Q: An arginine on one helix of the target, a UPF0033 domain-containing protein from Pseudomonadota, sits surrounded by the loops of an antibody Fv.

Target: MSETVLDVRGLSCPLPVLKANRVLRDLPEGARLRVLATDRASVSDFQVFCRETGHALVSFADENGVFAFTIKRRAQG

Starting Fv: VH: EVQLVQSGAEVKKPGSSVKVSCKASGGNFRDSSFSWVRQAPGQGLEWMGAIVPIYNFANYAQKFQGRVTITADESTSTAYMELSSLRSEDTAVYYCAREKLYALYFDYWGQGTLVTVSS VL: NFMLTQPHSVSESPGKTVTISCTRSSGKMVSFEAQWYQQRPGSAPTTVIYENKKRASGVPDRFSGSIDSSSNSASLTISGLKTEDEADYYCQSADVVTVATIFGGGTKLTVL

Structure prediction before any mutation:
């Protein structure tokens, strides 16, 4: 079972979070999305996004300027 | 409760530009994105683009890239759409529509603005 | 990119039930959601169904939305048709690739 990965490196705020919003809707509830971004604004954007949508921000890592987020899709409804 | 009130009808010559306004009242302007959707006579709805004011970010349909500019003024709670190099086929009713941030649907629509392009 | 395909027109008698279809060419309709808007002649569109099957505030129970995953389509069903339901109906859904919005071509409902 491979993890779904969204590669948004090189994209500027707010495209990473807007694309993640739409990809997450295609995932089953509880599934995990890994997001790779390089715009530093994504760190706060994904915190706000998860708070507002109810998705869980499971983990965050900064690996030499590549920000990796793991997001768990919320339950439907 | 959100209300969207648009500027009045316009008659324009080919080659000119038009700028339509959409004033939002009620709700929170920063919790919103605003789309512009047009409808030529007898035709369907056509999405032109949107602005997300909290990010100061506009995104445009490919068909209109280069001719449309969508902006927002948070201090007046007003979104704008400017369409340049007008042609007769740009004659349409132009609607603004609001969606709550991260929603994928429009919950409020403006009354529409008729733009007529004729010589 | 994807397309939303609707029938051009449908008609039915008062009191009966009509179903308007909207087929998405690629990507899962259920996941990217189907929205339905009503537009009466000379008026702005209004939202009737959002997030596949939720009714907007003030929309009567006789309007319902559904998804058929096998055909990748959404349906708007209107039961107990009234003459006031005569309008154009548009489906709408999201495009992941371009972060854009797509409308179907619209369906003219005639209540005879």
């Amino acid at each position: 079972m491979s993890e779904t990965v969204l590669d948004v490196r090189g994209l500027s705020c707010p495209l990473p979070v807007l694309k993640a919003n739409r990809v997450l809707r295609d995932l089953p509830e509880g599934a995990r999305l890994r997001v790779l971004a390089t715009d530093r604004a994504s760190v706060s954007d994904f915190q706000v996004f998860c708070r507002e949508t109810g998705h869980a921000l499971v983990s965050f890592a900064d690996e030499n300027g590549v920000f990796a987020f793991t997001i768990k899709r919320r339950a439907q409804g | 409760e959100v209300q969207l009130v648009q500027s009045g009808a316009e008659v324009k010559k080919p080659g000119s530009s038009v700028k339509v306004s959409c004033k939002a009242s009620g709700g929170n302007f920063r919790d919103s994105s605003f789309s512009w959707v047009r409808q030529a006579p007898g035709q369907g709805l056509e999405w032109m683009g949107a602005i997300v004011p909290i990010y100061n970010f506009a995104n445009y349909a490919q068909k209109f890239q280069g001719r449309v500019t969508i902006t927002a003024d948070e201090s007046t709670s007003t979104a704008y759409m400017e369409l340049s190099s007008l042609r007769s086929e740009d004659t349409a009713v132009y609607y603004c529509a609001r969606e709550k941030l991260y929603a994928l649907y429009f919950d409020y629509w403006g009354q529409g603005t008729l733009v007529t392009v004729s010589s | 990119n994807f397309m939303l395909t609707q029938p051009h027109s449908v008609s039915e008698s008062p009191g009966k039930t009509v179903t308007i279809s909207c087929t998405r060419s690629s990507g899962k309709m259920v996941s990217f959601e189907a929205q339905w808007y009503q537009q009466r002649p000379g008026s702005a569109p209004t939202t009737v169904i959002y997030e596949n099957k939720k009714r907007a505030s003030g929309v009567p129970d006789r309007f319902s939305g559904s998804i058929d995953s096998s055909s990748n389509s959404a349906s708007l069903t209107i039961s107990g048709l009234k003459t006031e339901d005569e309008a154009d109906y548009y489906c709408q859904s999201a495009d992941v690739v371009t972060v854009a919005t797509i409308f179907g071509g619209g369906t003219k409902l005639t209540v005879l």

How do they meet?

A: All structures and binding effects here are computed, and none is an experimental finding. That arginine is R22. Target residues carry no prefix, HC and LC mark the antibody's heavy and light chains, and numbering is sequential along each chain.

CDR-L3 gathers around R22, while CDR-L1 reaches R25 and D26. HC Y55 and HC F57 together cover C13, P14, L15 and L18. In CDR-H3, HC Y102 lies against V17, F49, E52 and T53.

Q: Is predicted binding lower or higher after HC F57V/LC S31E?

A: Much lower. HC F57 rests on P14, L15 and L18, and LC S31 hydrogen-bonds to D26 and the R25 backbone. The variant cannot be placed reliably. Valine may cover too little, and glutamate may repel D26.

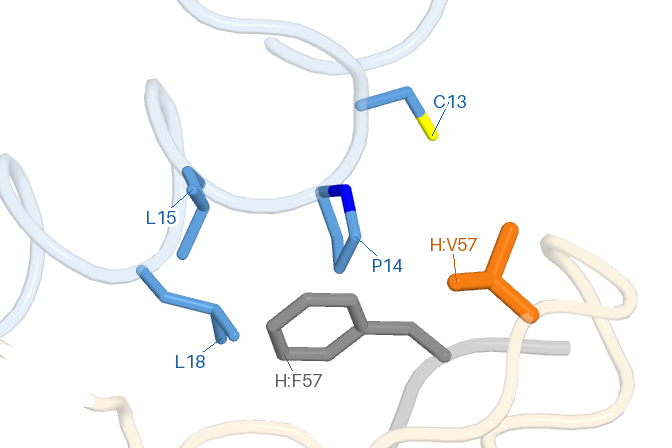
HC F57V beside C13, P14, L15 and L18, with the old side chain gray, the new orange and target residues blue. Dashes in these pictures mark polar contacts in a single prediction; the text goes by what most predictions agree on, which may be fewer bonds.

Q: How does LC M29Y/V99T stack up against the start?

A: Roughly level in predicted binding, so the start remains the current lead. Neither residue at LC 29 makes steady contact. LC T99 trades packing on L18 for packing and a backbone hydrogen bond at R22, while HC Y102 loses E52 and LC D95 loses its bond to R22.

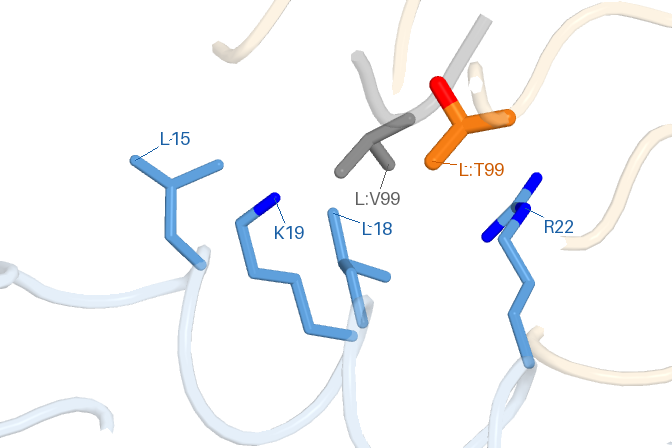
LC V99T with L15, L18, K19 and R22.

Q: Does HC Y102N/LC V96W reduce affinity?

A: Yes, predicted affinity falls sharply. No dependable pose emerges. Asparagine probably cannot span the surface under the tyrosine ring, and tryptophan may crowd R22 where valine fits. Either substitution could be responsible.

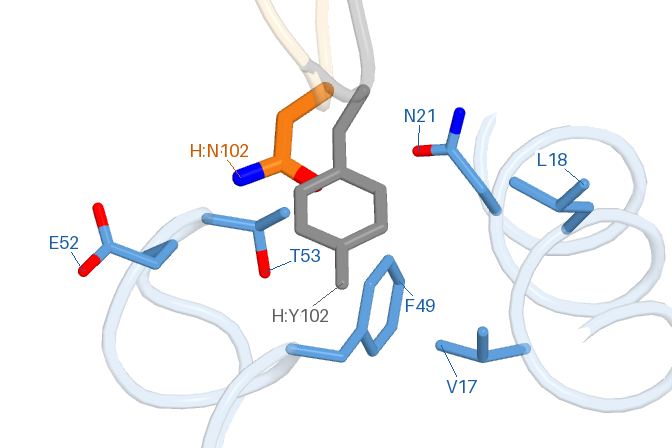
HC Y102N, overlaid on the earlier pose, with V17, L18, N21, F49, E52 and T53.

Q: Is binding lower or higher after LC K28E/V96I?

A: Neither; the prediction is essentially the same, and the current lead stays. LC I96 keeps R22 and adds V23, but LC E28 puts a negative charge near D26, which the lysine only grazes. The effects may cancel.

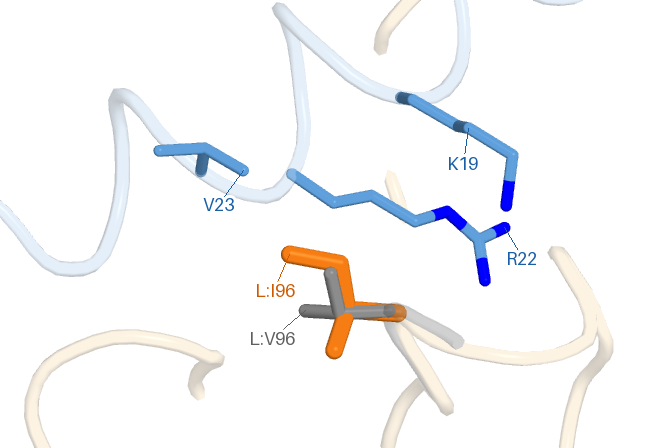
LC V96I beside K19, R22 and V23.

Q: How does HC Y102I/LC A100D compare with the current lead?

A: Far behind on predicted binding. Its placement is uncertain, but isoleucine lacks the flat ring that lies against F49 and its neighbors. Aspartate, despite its complementary charge, might disturb the backbone hydrogen bond between LC A100 and R22.

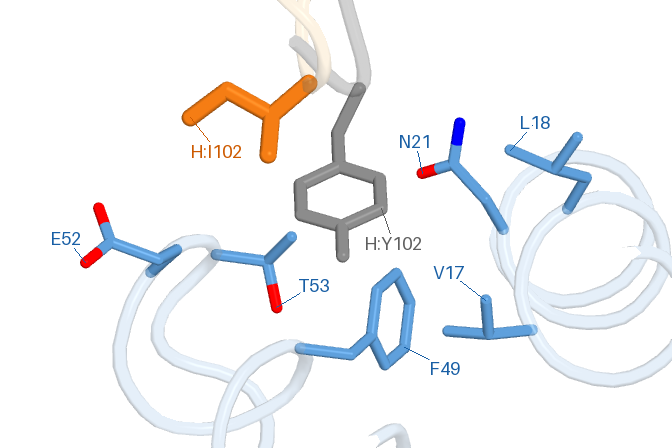
HC Y102I, overlaid on the earlier pose, with V17, L18, N21, F49, E52 and T53.

Q: Does LC S31L/E33S reduce affinity?

A: No, predicted affinity rises greatly, and this becomes the current lead. LC L31 gives up serine's hydrogen bonds and only brushes D26 and L27. LC S33 loses the salt bridge to R25 but still lies against it, adding a backbone hydrogen bond to D26.

Meanwhile LC E51 pairs with R25, HC A103 gains a backbone hydrogen bond to it, and HC L104 reaches N21. The benefit may come from this wider resettling.

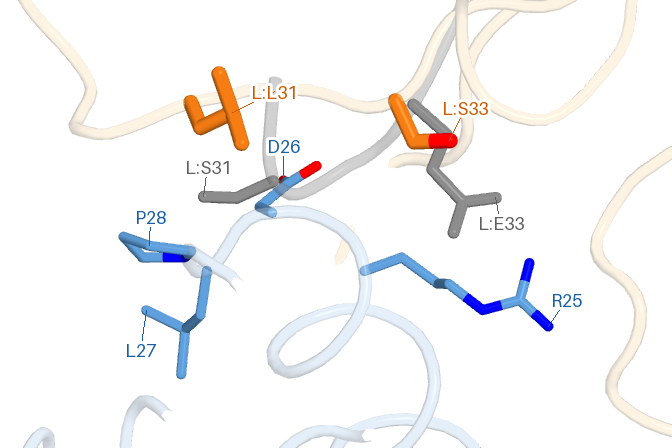
LC S31L/E33S with R25, D26, L27 and P28, the old binder overlaid on the new pose.

Q: Is binding lower or higher after HC F57D/LC L31G?

A: Much lower, the prediction says. There is no trustworthy pose, but aspartate would bring charge to the nonpolar P14, L15 and L18 patch. Glycine removes little contact, though it could loosen CDR-L1.

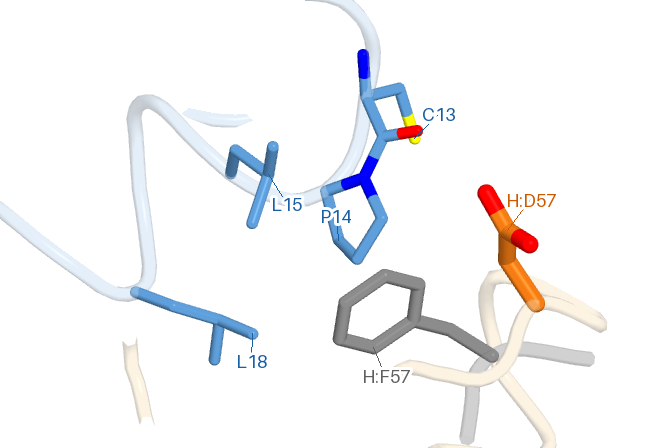
HC F57D beside C13, P14, L15 and L18.

Q: Where does HC Y102K/LC S33Y stand against the current lead?

A: Far behind in modelled binding. No clear arrangement emerges. Flexible, charged lysine is probably a poor replacement for the ring against N21, F49, E52 and T53, and tyrosine may not fit where serine meets R25 and D26.

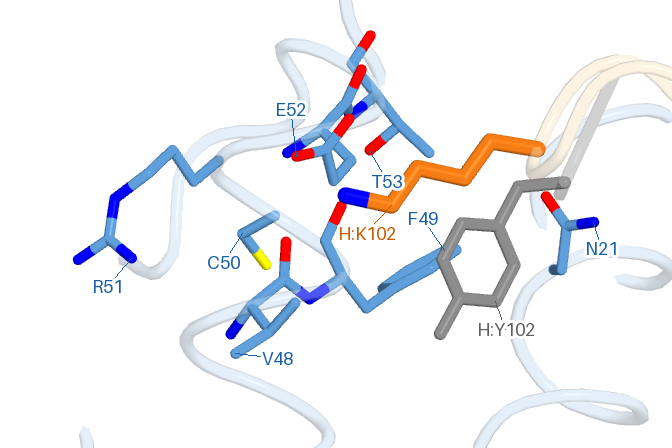
HC Y102K, overlaid on the earlier pose, with nearby residues including N21, F49, E52 and T53.

Q: Does HC A103E/LC A100Y reduce affinity?

A: Yes, a large drop is predicted. HC A103 has a backbone hydrogen bond to R25, and LC A100 skims R22. The variant's pose is unresolved, so crowding by the larger side chains is only an inference.

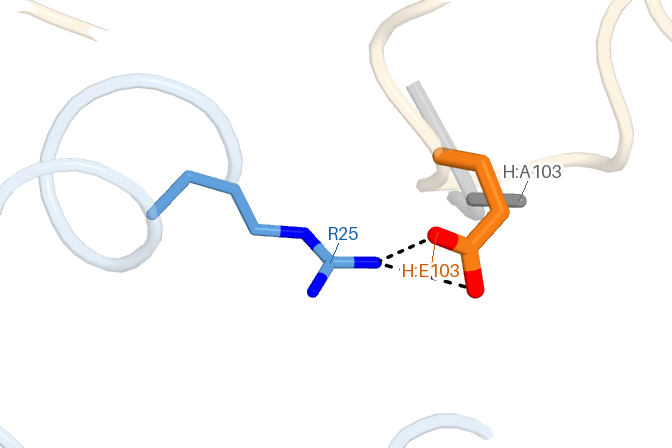
HC A103E beside R25.

Q: Is binding lower or higher after LC F32L/E51S?

A: Essentially unchanged in the prediction, so neither is kept. LC S51 drops the salt bridges to R25 and R74. Possibly in compensation, LC L32 exchanges glancing contact with R25 and D26 for packing on R73 and Q76, and LC V30 meets D26.

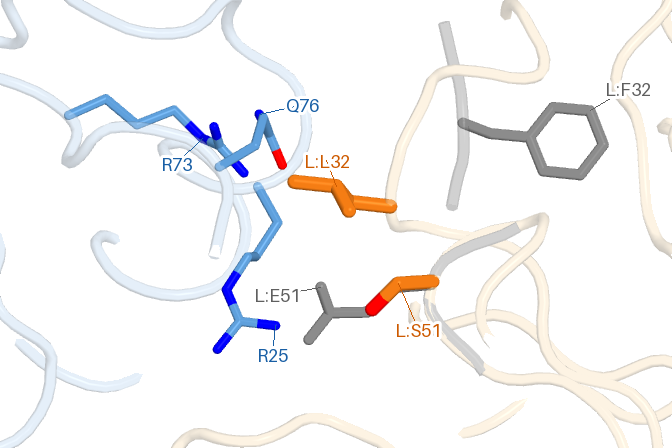
LC F32L/E51S with R25, R73 and Q76, the old binder overlaid on the new pose.

Q: How does LC M29Y/A94N stack up?

A: Ahead on predicted binding, making it the current lead. Where methionine has no steady contact, LC Y29 lies across T4, V23, D26 and L27. LC N94 touches R22 as alanine does. The ring is a plausible contributor, but it is not tested alone, and it finds no steady partner in the earlier LC M29Y/V99T variant, so context seems to matter.

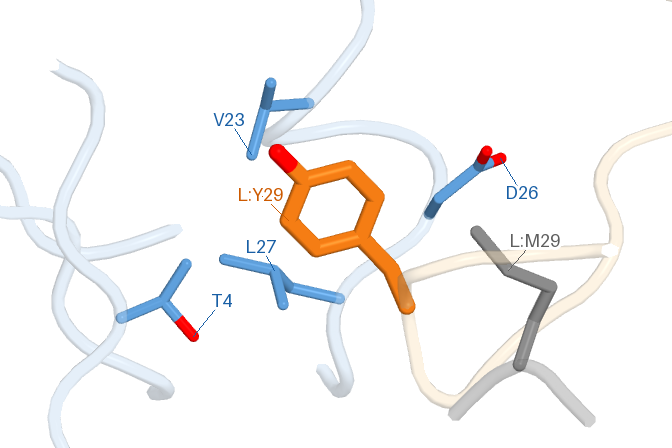
LC M29Y with T4, V23, D26 and L27.

Q: Does HC L104Y/LC Y29I reduce affinity?

A: Yes, computed affinity decreases steeply. No reliable complex results. HC L104 nestles against N21, R22 and R25, where tyrosine may be too long, while isoleucine at LC 29 probably covers less than the ring does.

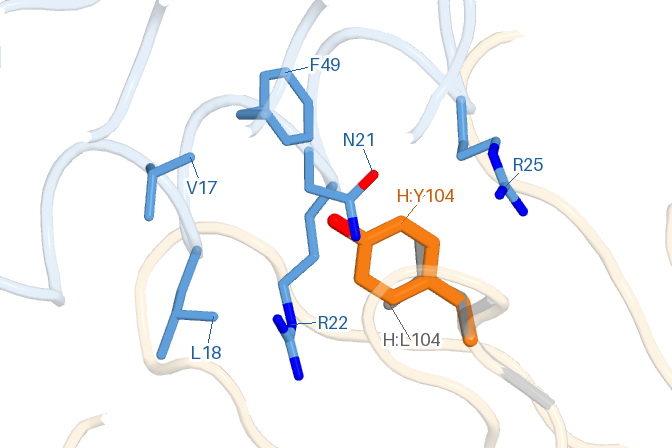
HC L104Y, overlaid on the earlier pose, with V17, L18, N21, R22, R25 and F49.

Q: Is binding lower or higher after LC V30S/N94D?

A: Neither, as modelled, and the current lead holds. LC D94 still lies against R22, with no salt bridge appearing. LC S30 loses valine's contact with P28, LC V99 loses its backbone hydrogen bond to R22, and LC E51 gains packing on R25.

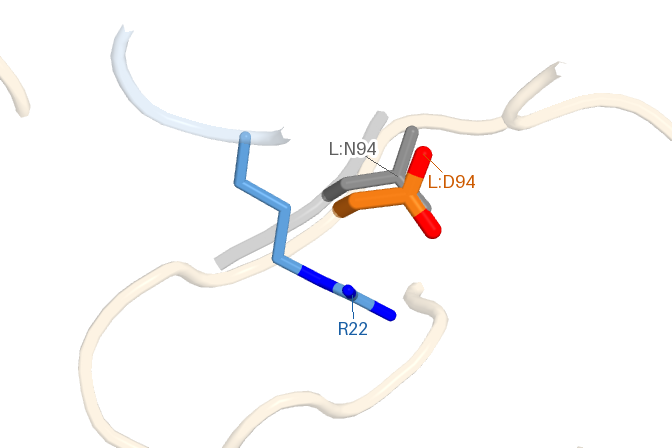
LC N94D beside R22.

Q: How does HC Y102T/LC Y29N compare with the current lead?

A: Far behind on expected binding. HC T102 keeps only T53, losing V17, N21, F49 and E52 along with the backbone hydrogen bonds to N21 and R25. LC N29 holds none of its tyrosine's contacts. Other losses include HC Y55 on C13 and the salt bridge from LC R24 to D26. New contacts from HC L101 and LC E51 apparently cannot compensate.

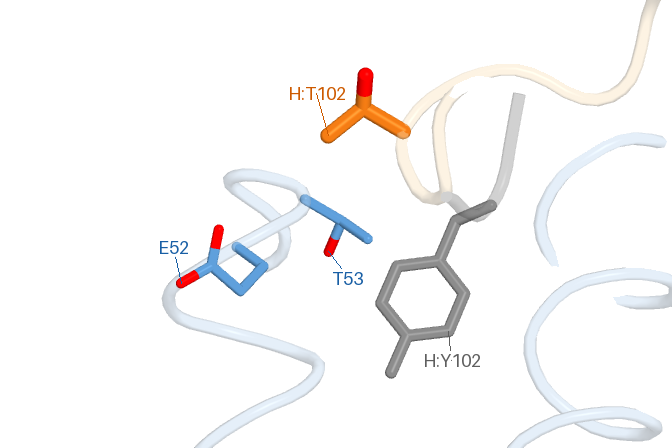
HC Y102T with E52 and T53, the old binder overlaid on the new pose.

Q: Does LC V30S/L31T reduce affinity?

A: No, predicted affinity increases, and both join the current lead. LC T31 keeps leucine's backbone-to-backbone hydrogen bond with D26 and its packing on D26, L27 and P28. LC S30 merely grazes that stretch, whereas valine rests on P28. These contacts do not explain the gain.

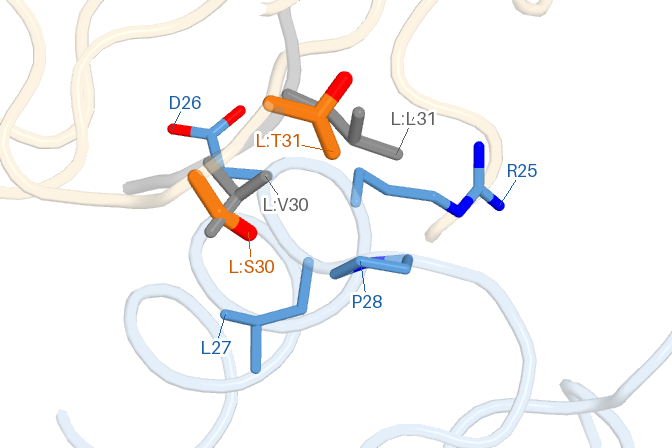
LC V30S/L31T with R25, D26, L27 and P28.

Q: Is binding lower or higher after HC A103D/LC V99W?

A: Predicted binding is far lower. The variant has no convincing pose. LC V99 fits against L18, K19 and R22, where tryptophan may be too bulky, and aspartate could upset the backbone hydrogen bond between HC 103 and R25.

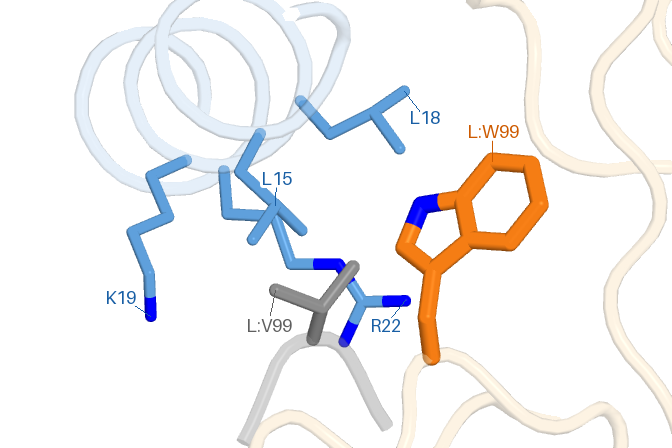
LC V99W with L15, L18, K19 and R22.

Q: How does LC T31V/V97D stack up?

A: Roughly level in computed binding, so it is not carried forward. LC V31 reproduces threonine's contacts, suggesting the hydroxyl is dispensable, and LC D97 keeps the backbone hydrogen bond to K19. Elsewhere, LC S33 trades packing on R25 for a hydrogen bond to D26, LC E51 gains a bond to Q76, and LC V96 loses one to K19.

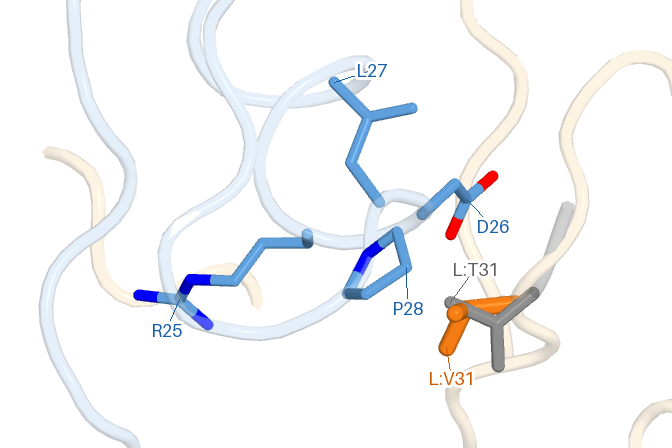
LC T31V with R25, D26, L27 and P28.

Q: Which design is best overall?

A: The one carrying LC M29Y/V30S/S31T/E33S/A94N, with the heavy chain unchanged. Its predicted binding is far better than the start's, and its interface is modelled with confidence.

Final Fv: VH: EVQLVQSGAEVKKPGSSVKVSCKASGGNFRDSSFSWVRQAPGQGLEWMGAIVPIYNFANYAQKFQGRVTITADESTSTAYMELSSLRSEDTAVYYCAREKLYALYFDYWGQGTLVTVSS VL: NFMLTQPHSVSESPGKTVTISCTRSSGKYSTFSAQWYQQRPGSAPTTVIYENKKRASGVPDRFSGSIDSSSNSASLTISGLKTEDEADYYCQSNDVVTVATIFGGGTKLTVL

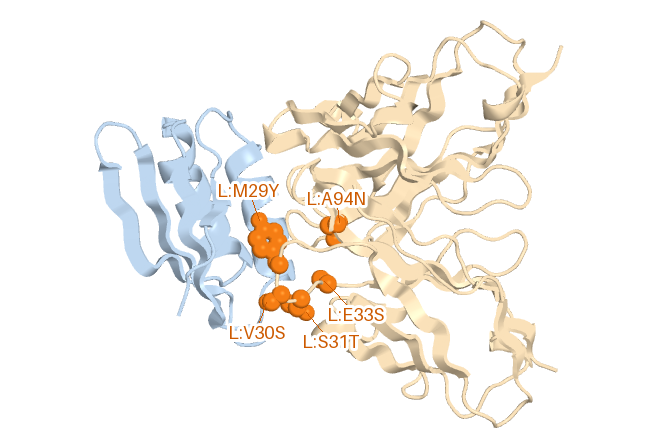
The final complex, with the target pale blue, the binder pale orange and side chains that differ from the start as orange spheres.

Q: What does this target want from a binder?

A: The predictions favor aromatic rings at HC 55 and HC 57 over the patch around P14, tyrosine at HC 102 against V17, N21, F49, E52 and T53, and leucine at HC 104 beside R22 and R25. On the light chain, they favor tyrosine at LC 29, serines at LC 30 and LC 33, and threonine or valine at LC 31. LC E51 supplies a salt bridge to R25, though a variant lacking it holds level.

Both arginines are held partly through backbone hydrogen bonds, and adding acids nearby brings no predicted gain. The predictions argue against replacing HC F57 or HC Y102, placing acids at HC 103, or putting large rings at HC 104, LC 96, LC 99 or LC 100. Because every variant pairs two substitutions, each single-position preference remains an inference.